Interface edits in a minibinder against thymidylate kinase

The target was thymidylate kinase from Candidatus Saccharibacteria.

Target sequence: MITRGRYIVIEGNDGTGKSTQVRLLQTYFHKQGYSVVTVEEPGGGSVFTTPVARYLRTIIKNGQLQRDPEINLALFSAARRELWQHSIAPALEQGAVVLAARNYLSTLAYQGYGEGLNLDHIRKTTTLFTDARYMAPDHVVILTMNDDAERKRRLAKRSNSAHLDAFESRADDFQHRVNNGYAALARDMALPVVECIAPDHRKTPAEIQAEILQIIS

Starting binder sequence: MSVEEIVREAAGKELKKMLEKLGPNAKVQMKMSFKGMRAALLLVISVKDEEGEIPEIAIAFAYYYKEDDSEEKIRKQVAEMTKEALEEMVKELR

In silico complex, binder last:
């Protein structure tokens, strides 16, 4: 069987510019004559999202619903199956380029390294709900930002919140584990990394896109 | 009618309605594939100003049916899913 589409995943912690890069890559592939579907798991982008996936996303995004990390794994896995079966796999089968911001690596980083869930359990559950093709995109690129103060500054501009200080100190420990998790995933899975901070400047979105294009071309 | 003909007809009617809303400069492509009890569609719409300045938007979805589903049920569900997908695409065009 010949694989027909290209499945490209941009991963990384919050504040690294994944959505911006997906949009820039969408423009790039459009100019090259490709049909392009974009995905932001657990839902978003130009991908068709079933009603089931939309309701699951609502639950997932509601921070007031206290729940164990294993419940989050189940919720993400169900949403992931809906997106994969109904939208992503069909797009790939028809020769489209699928550009995703996040996939199951986010679950490994956040629920695994961040919250302590067993990584093997996450991989097995994800595979059960999807398949080998979902688990092996054509490209996965991890965006990192090794200047944590800059990442926080970008997030603060988005939230426009003056009351993040005490709340942030507890969140900082979690975010440190997530950042370490992405580094470990990149190393253990031999995934390419694009660092958003150059030694002498912050990289522009175009500079980052150029590095991504060299990796996925 | 075969399932392929039902799916093509139902999705085609919804595409025609959307094209009427988008005007005469709209271009549409619909690709379909069938595998077991699944119909997969890729819908591609562009609205040209001149020579391709308007972005092409694509959306894909799959409809899963059962052997005992009636022609009427398949037609209705495909039409509903296609309409919903097209409405999502329109949000992206502007």

All structures and binding changes here came from computational prediction, and none was measured.

The first mutant was L42->Q + A85->L. Binder L42, on strand 2, lay against target Q94, and binder A85, on helix 2, against target F48. The mutant was predicted to bind far worse than the starting design, which remained the baseline. It could not be placed reliably on the target, so either lost hydrophobic packing at 42 or crowding at 85 may have been responsible.

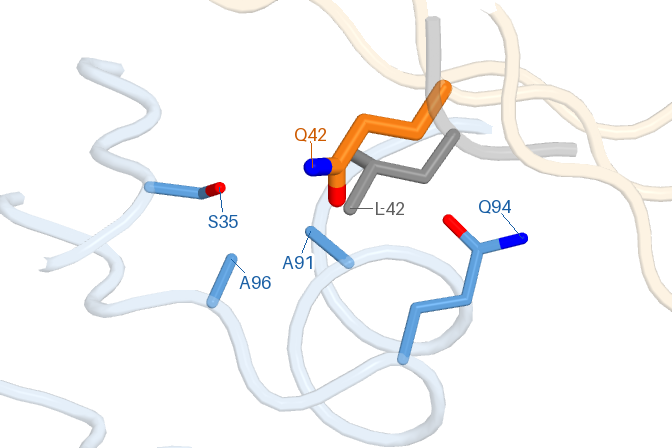
L42->Q near target S35, A91, Q94 and A96, with the old side chain gray, the new one orange and target residues blue. Dashes in these pictures mark polar contacts in a single prediction; the text counts only contacts that most of the models share.

In R38->W + L41->Q + E92->D, the strand 2 residues R38 and L41 had respectively formed a salt bridge with target E93 and grazed target Q94, while E92 on helix 2 had touched target S46. This came out far behind in the prediction, with no dependable binding geometry. Tryptophan cannot replace arginine's charge pairing, one possible cause among the three edits.

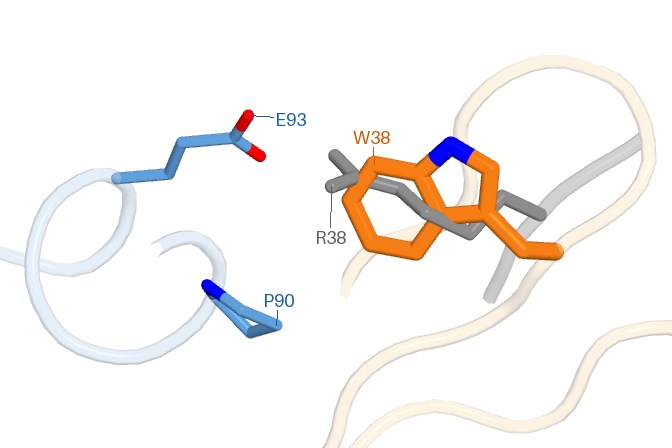
R38->W beside target P90 and E93.

A58->S + I59->F altered strand 3, where A58 had lightly brushed target S35, V36, V37 and S46, and I59 had rested on target V47 and F48. The pair was predicted to be neutral and was not kept. The backbone of S58 hydrogen-bonded to target S46, and F59 covered target S46 as well as V47 and F48. Binder A60 gained a backbone hydrogen bond to target S87, but binder A85 lost target F48, so gains and losses may have cancelled.

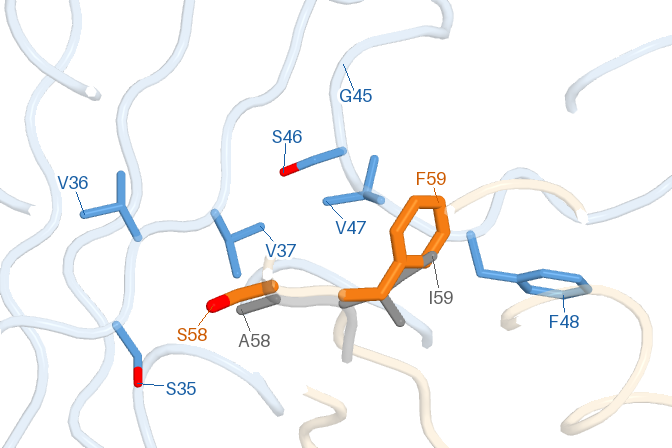
I59->F and A58->S with target S35 to V37 and G45 to F48.

Next came L42->Y + E84->D. L42 had contacted target Q94, and E84 on helix 2 had leaned on target F48 while forming a salt bridge with target R54. The mutant was inferior to the baseline by the score, and its placement was uncertain. Aspartate keeps the charge but may have been too short for both contacts, or tyrosine may have fitted poorly.

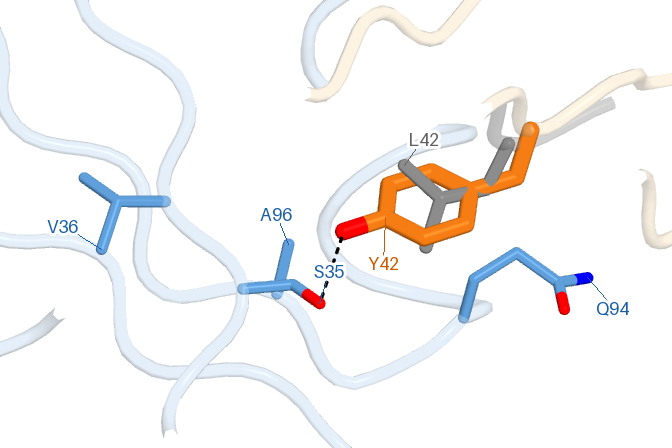
L42->Y with target S35, V36, Q94 and A96.

L41->K + L42->N replaced neighboring strand 2 leucines that met target Q94, L41 only marginally. Predicted binding was much worse, and no trustworthy complex emerged. Two polar substitutions probably removed hydrophobic surface that supported the interface or the binder's own fold.

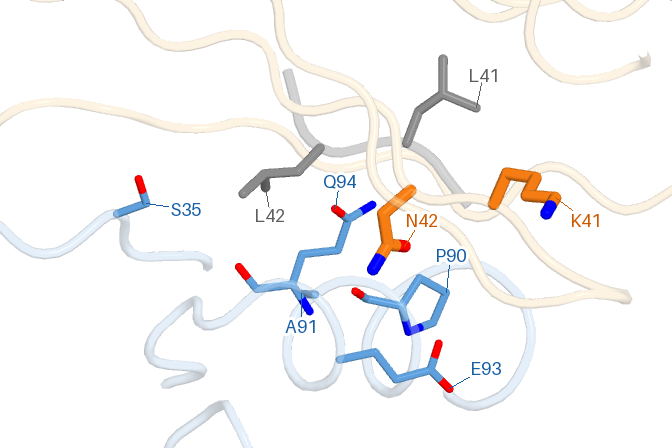
L42->N and L41->K laid onto the baseline pose, near target S35, P90, A91, E93 and Q94.

L42->I + A60->V changed the leucine against target Q94 and the strand 3 alanine against target A91. The combination was predicted to be deleterious and left the binding mode unresolved. Both new residues are hydrophobic but branch close to the backbone, which suggested that shape mattered at one or both sites.

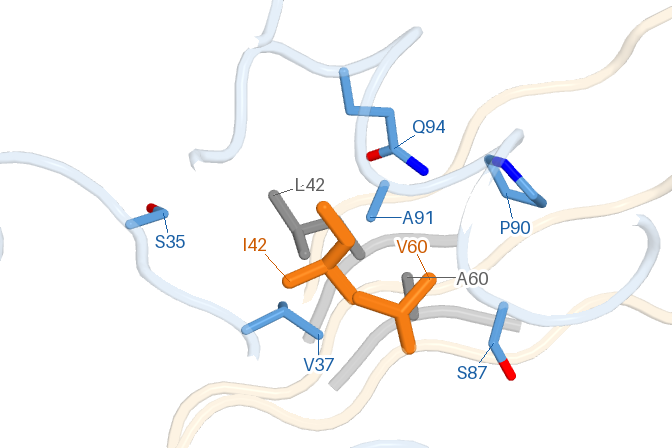
A60->V and L42->I among target S35, V37, S87, P90, A91 and Q94.

The following mutant was R38->H + I59->N + A62->F. R38 had paired with target E93, and I59 had touched target V47 and F48. A62, on strand 3, had sat against target H86 and P90, sharing a backbone-to-backbone hydrogen bond with H86. By the score the mutant was far inferior, and it had no reliable pose. A phenyl ring at 62 could have forced the backbones apart, and mostly uncharged histidine would pair poorly with glutamate, though N59 could also have contributed.

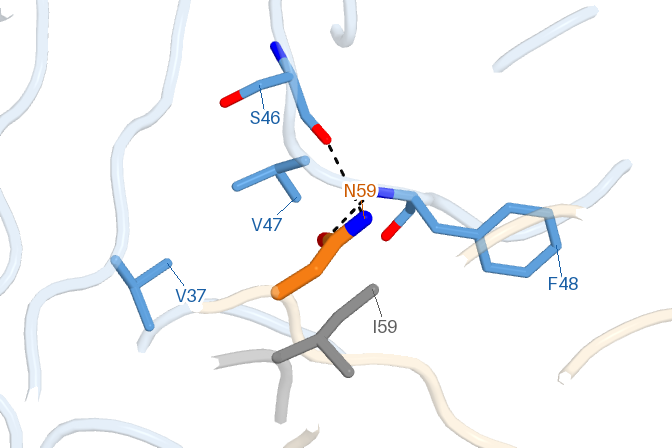
I59->N with target V37, S46, V47 and F48.

L42->I + E56->A + Y64->F revisited the contact with target Q94 and edited both ends of strand 3. There the E56 backbone had hydrogen-bonded to target H30, and Y64 had lain along target Q85 and H86, bonding to the Q85 backbone. The mutant came out behind in the prediction, without a convincing placement. Phenylalanine lacks tyrosine's hydrogen-bonding hydroxyl, but the recurring L42->I was an equally plausible cause.

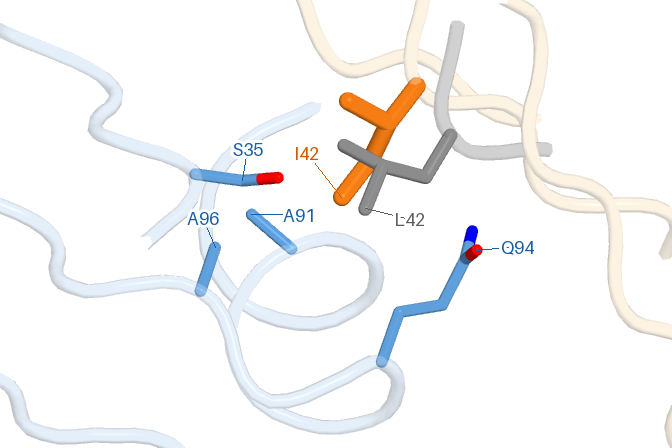
L42->I near target S35, A91, Q94 and A96.

In S33->E + F61->M, binder S33 on strand 1 had just reached target E93 and Q94, and F61 on strand 3 had pressed against target F48. The prediction was about level, so the baseline stayed. E33 settled against target Q94, and M61 kept the contact with target F48. Binder A60 gained a backbone bond to target S87, while binder L42 lost target Q94. An aromatic ring at 61 appeared dispensable.

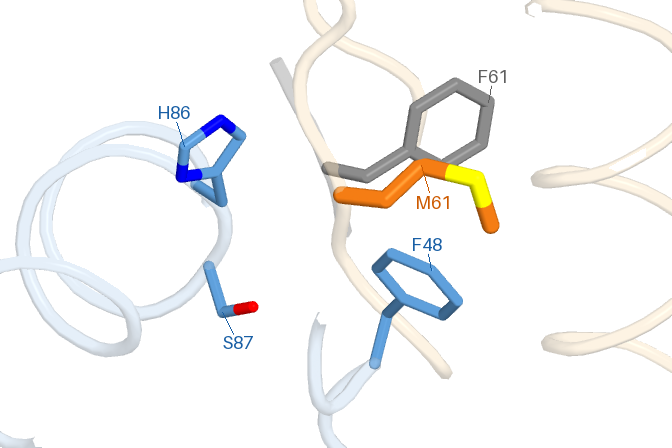
F61->M with target F48, H86 and S87.

S33->H + I59->F again replaced the serine bordering target E93 and Q94, along with the isoleucine on target V47 and F48. This too was predicted to be neutral and was set aside. H33 met target Q94, F59 spread across target S46 to F48, and the bond from binder A60 to target S87 reappeared. Extra contact from larger side chains seemed to bring little here.

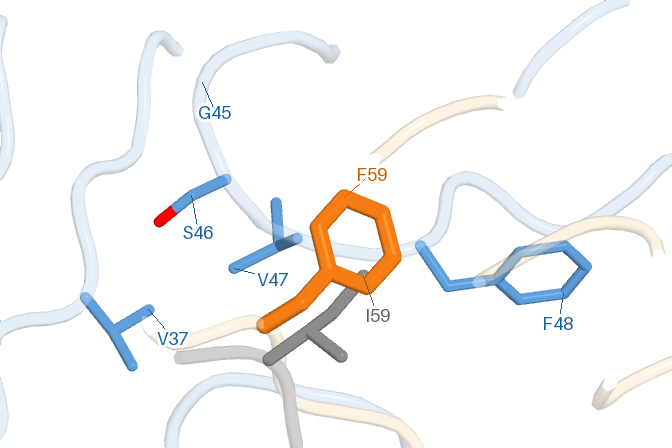
I59->F beside target V37 and G45 to F48.

E56->R + I59->S edited two strand 3 residues: E56, whose backbone had bonded to target H30, and I59, which had covered target V47 and F48. The mutant was predicted to bind far better and became the baseline. R56 kept the backbone bond, lay against target H30, and hydrogen-bonded to target S35 and the target G33 backbone. S59 bonded to the backbone of target S46 and F48. Binder K31 gained a bond to the target Q94 backbone, and binder I57 and A58 gained packing against target S46 and S35 respectively. Binder A40 lost target P90, and binder Y64 lost its bond to target Q85. Arginine's reach and a small hydroxyl suited to exposed loop backbone could each explain the gain, but neither edit was tested alone.

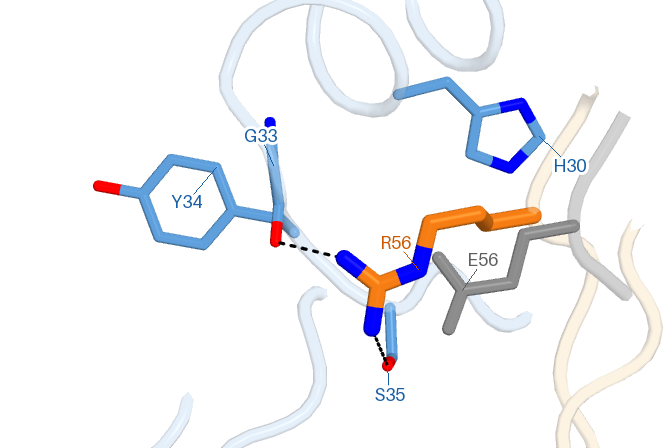
E56->R with target H30, G33, Y34 and S35.

K31->D + L42->E + F61->L followed. K31 on strand 1 had bonded to the backbone of target Q94, L42 had touched the same residue, and F61 had met target F48. The result was far inferior to the new baseline by the score, with no dependable complex. Two added carboxylates may have been repelled by target E93 or been costly to bury, while the effect of L61 could not be separated.

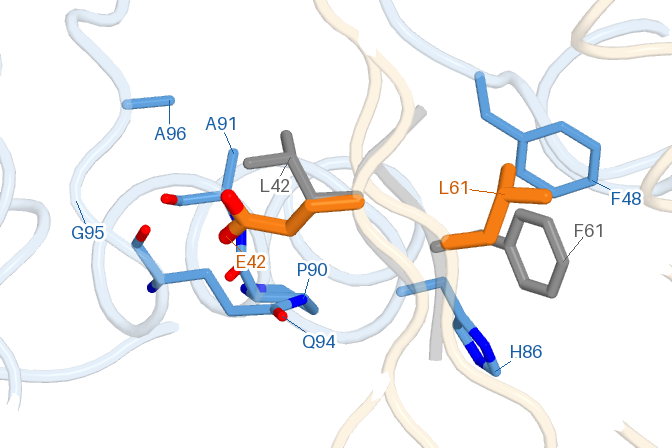
L42->E and F61->L laid onto the baseline pose, with target F48, H86, P90, A91 and Q94 to A96.

In G12->A + V44->T, G12 on helix 1 had made no consistent target contact, and V44 on strand 2 had skimmed target S35. The mutant came out ahead in the prediction, and both edits were carried forward. T44 hydrogen-bonded to target S35, while A12 stayed out of the interface. Binder L42 reached target A96, and target H30 gained packing from binder I54 and a backbone bond from binder P55. Binder R56 lost its bonds to target H30 and G33, and binder E92 left target S46. Threonine offers a hydroxyl in a valine-like shape, which probably suited the neighboring serine, although alanine may also have steadied the helix.

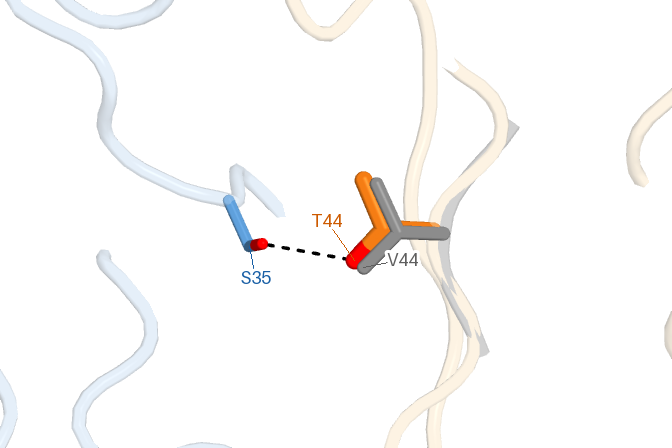
V44->T beside target S35.

M32->N + P55->N changed a strand 1 methionine that grazed target Q94 and a loop proline that lay against target H30, G33 and Y34, with a backbone bond to H30. The pair was predicted to be deleterious. N32 still only grazed target Q94, and N55 held no lasting contact. Binder I54 lost target H30, and binder A40 lost its backbone bond to target Q94, although binder R56 regained target H30 and binder A58 met target V36. Proline's rigidity may have been holding the loop against the target.

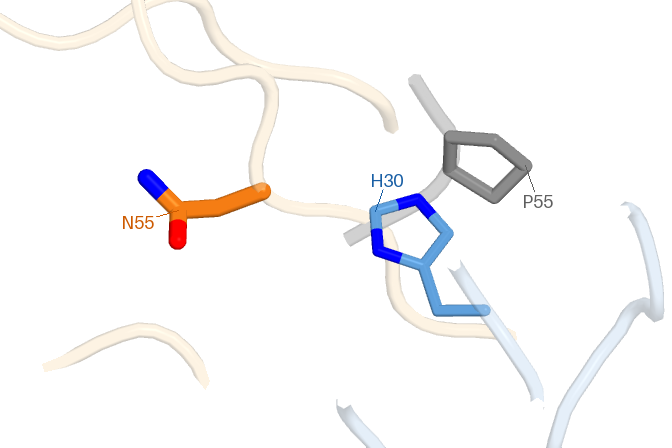
P55->N near target H30, with the old binder laid onto the new pose.

L41->Y + A58->Y introduced two tyrosines. L41 had scarcely touched target Q94, whereas A58 had rested on target S35 and made backbone hydrogen bonds with target V36 and S46. The mutant was predicted to bind much worse. The Y41 backbone bonded to target Q94, and Y58 contacted target H30, S35 and V36, keeping the bond to S46 but not that to V36. Binder A60 gained a bond to target S87, but binder T44 lost its bond to target S35, and binder I54 and P55 lost their packing against target H30. The ring at 58 may have displaced its neighbors.

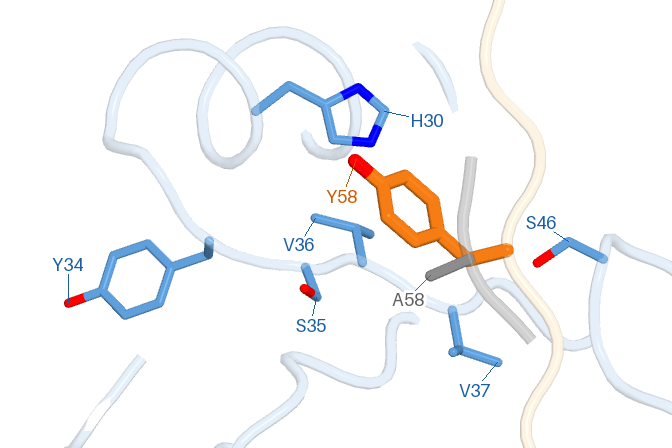
A58->Y among target H30, Y34 to V37 and S46.

K13->E + A58->D + F61->V combined a helix 1 position lacking stable target contact with two on strand 3. A58 had engaged target S35, V36 and S46, and F61 had lain on target F48. The mutant was superior by the score and became the baseline. E13 remained off the interface, and V61 still reached target F48. D58 hydrogen-bonded to target H30 and the V36 backbone, lay against target S35 and V36, and kept its backbone bond to target S46. Binder L42 gained target S35, and binder R56 gained packing against target H30 and a bond to S35. Binder A40 and T44 lost their bonds to target Q94 and S35, and binder I54 left target H30. A compact carboxylate plausibly suited the histidine and backbone donors, though the other edits may have shared in the gain.

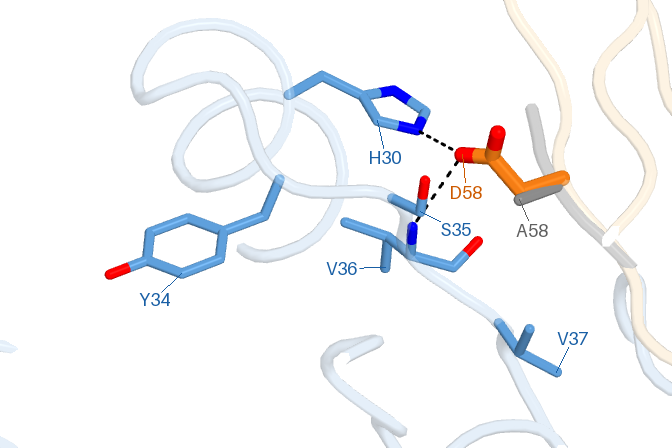
A58->D with target H30 and Y34 to V37.

In K31->Y + A60->K, K31 by now had only a faint contact with target Q94, while A60 had nestled against target S87 and A91 with a backbone bond to S87. The edits were predicted to be strongly deleterious, and the binder's position became uncertain. Lysine probably did not fit against the target helix, consistent with the earlier setback involving A60->V, though neither edit was isolated.

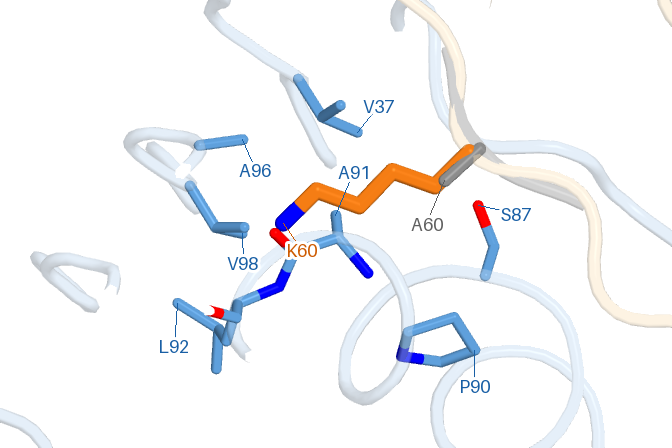
A60->K laid onto the baseline pose, near target V37, S87, P90, A91, L92, A96 and V98.

K35->R + V61->Y + E92->Y changed binder K35 on strand 1, which had formed a salt bridge with target E93, together with V61 against target F48 and E92 against target G45. The mutant came out far behind in the prediction. R35 kept the salt bridge, Y61 still met target F48, and Y92 lay against target G45 and S46, bonding to the G45 backbone. Binder P55 gained packing against target H30, and binder D58 a bond to target S35. Binder S33 lost target Q94, and binder R56 lost target H30 and S35. The larger residues may have shifted the binder, but the contacts did not explain so large a drop.

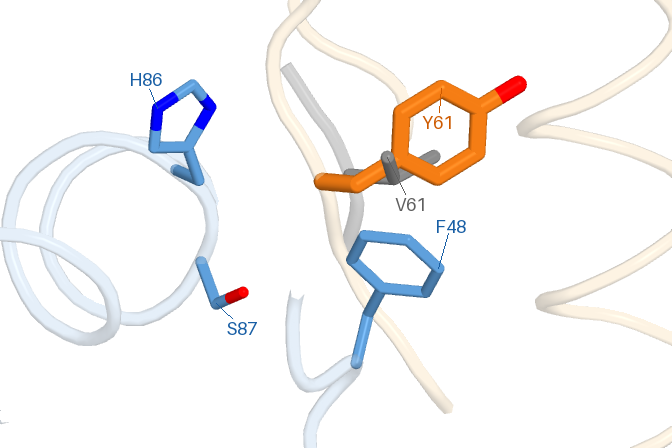
V61->Y with target F48, H86 and S87.

The best design overall carried G12->A + K13->E + V44->T + E56->R + A58->D + I59->S + F61->V. It was predicted to bind far better than the start, with a confidently modelled interface.

Final binder sequence: MSVEEIVREAAAEELKKMLEKLGPNAKVQMKMSFKGMRAALLLTISVKDEEGEIPRIDSAVAYYYKEDDSEEKIRKQVAEMTKEALEEMVKELR

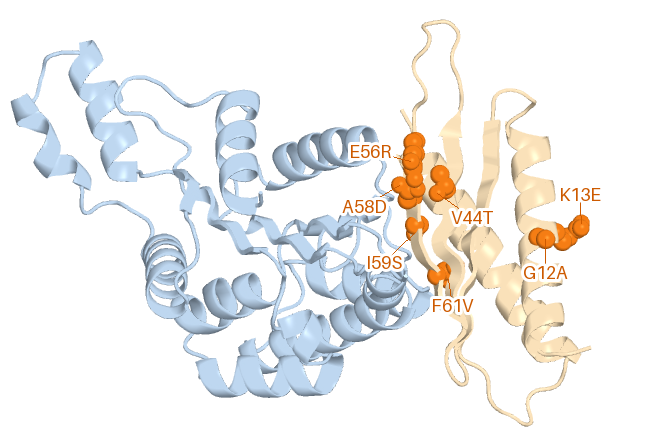
The final complex, with the target pale blue, the binder pale orange and side chains that differ from the start as orange spheres.

The predictions favored a binder whose strand 3 carried most of the interface, although edits always came in groups and preferences at single positions remain inferences. One end of that strand favored polar side chains: arginine at 56 and aspartate at 58 toward target H30, S35 and V36, and serine at 59 toward the backbone of target S46 and F48. Farther along, alanines at 60 and 62 allowed close backbone bonding to target S87 and H86, with binder Y64 beside target Q85. Target F48 was surrounded by binder M81, E84, A85 and a hydrophobic residue at 61, where valine sufficed. Around this center, the favored design kept leucine at 42 against target Q94, threonine at 44, positive residues at 35 and 38 for target E93, and glutamate at 84 for target R54.

The predictions disfavored mutants that enlarged binder A60 or A62, put tyrosine at 58 or 61, or replaced binder K31, R38, L41, P55 or E92. Every mutant replacing binder L42 also fell behind, most sharply when the replacement was glutamine, asparagine or glutamate.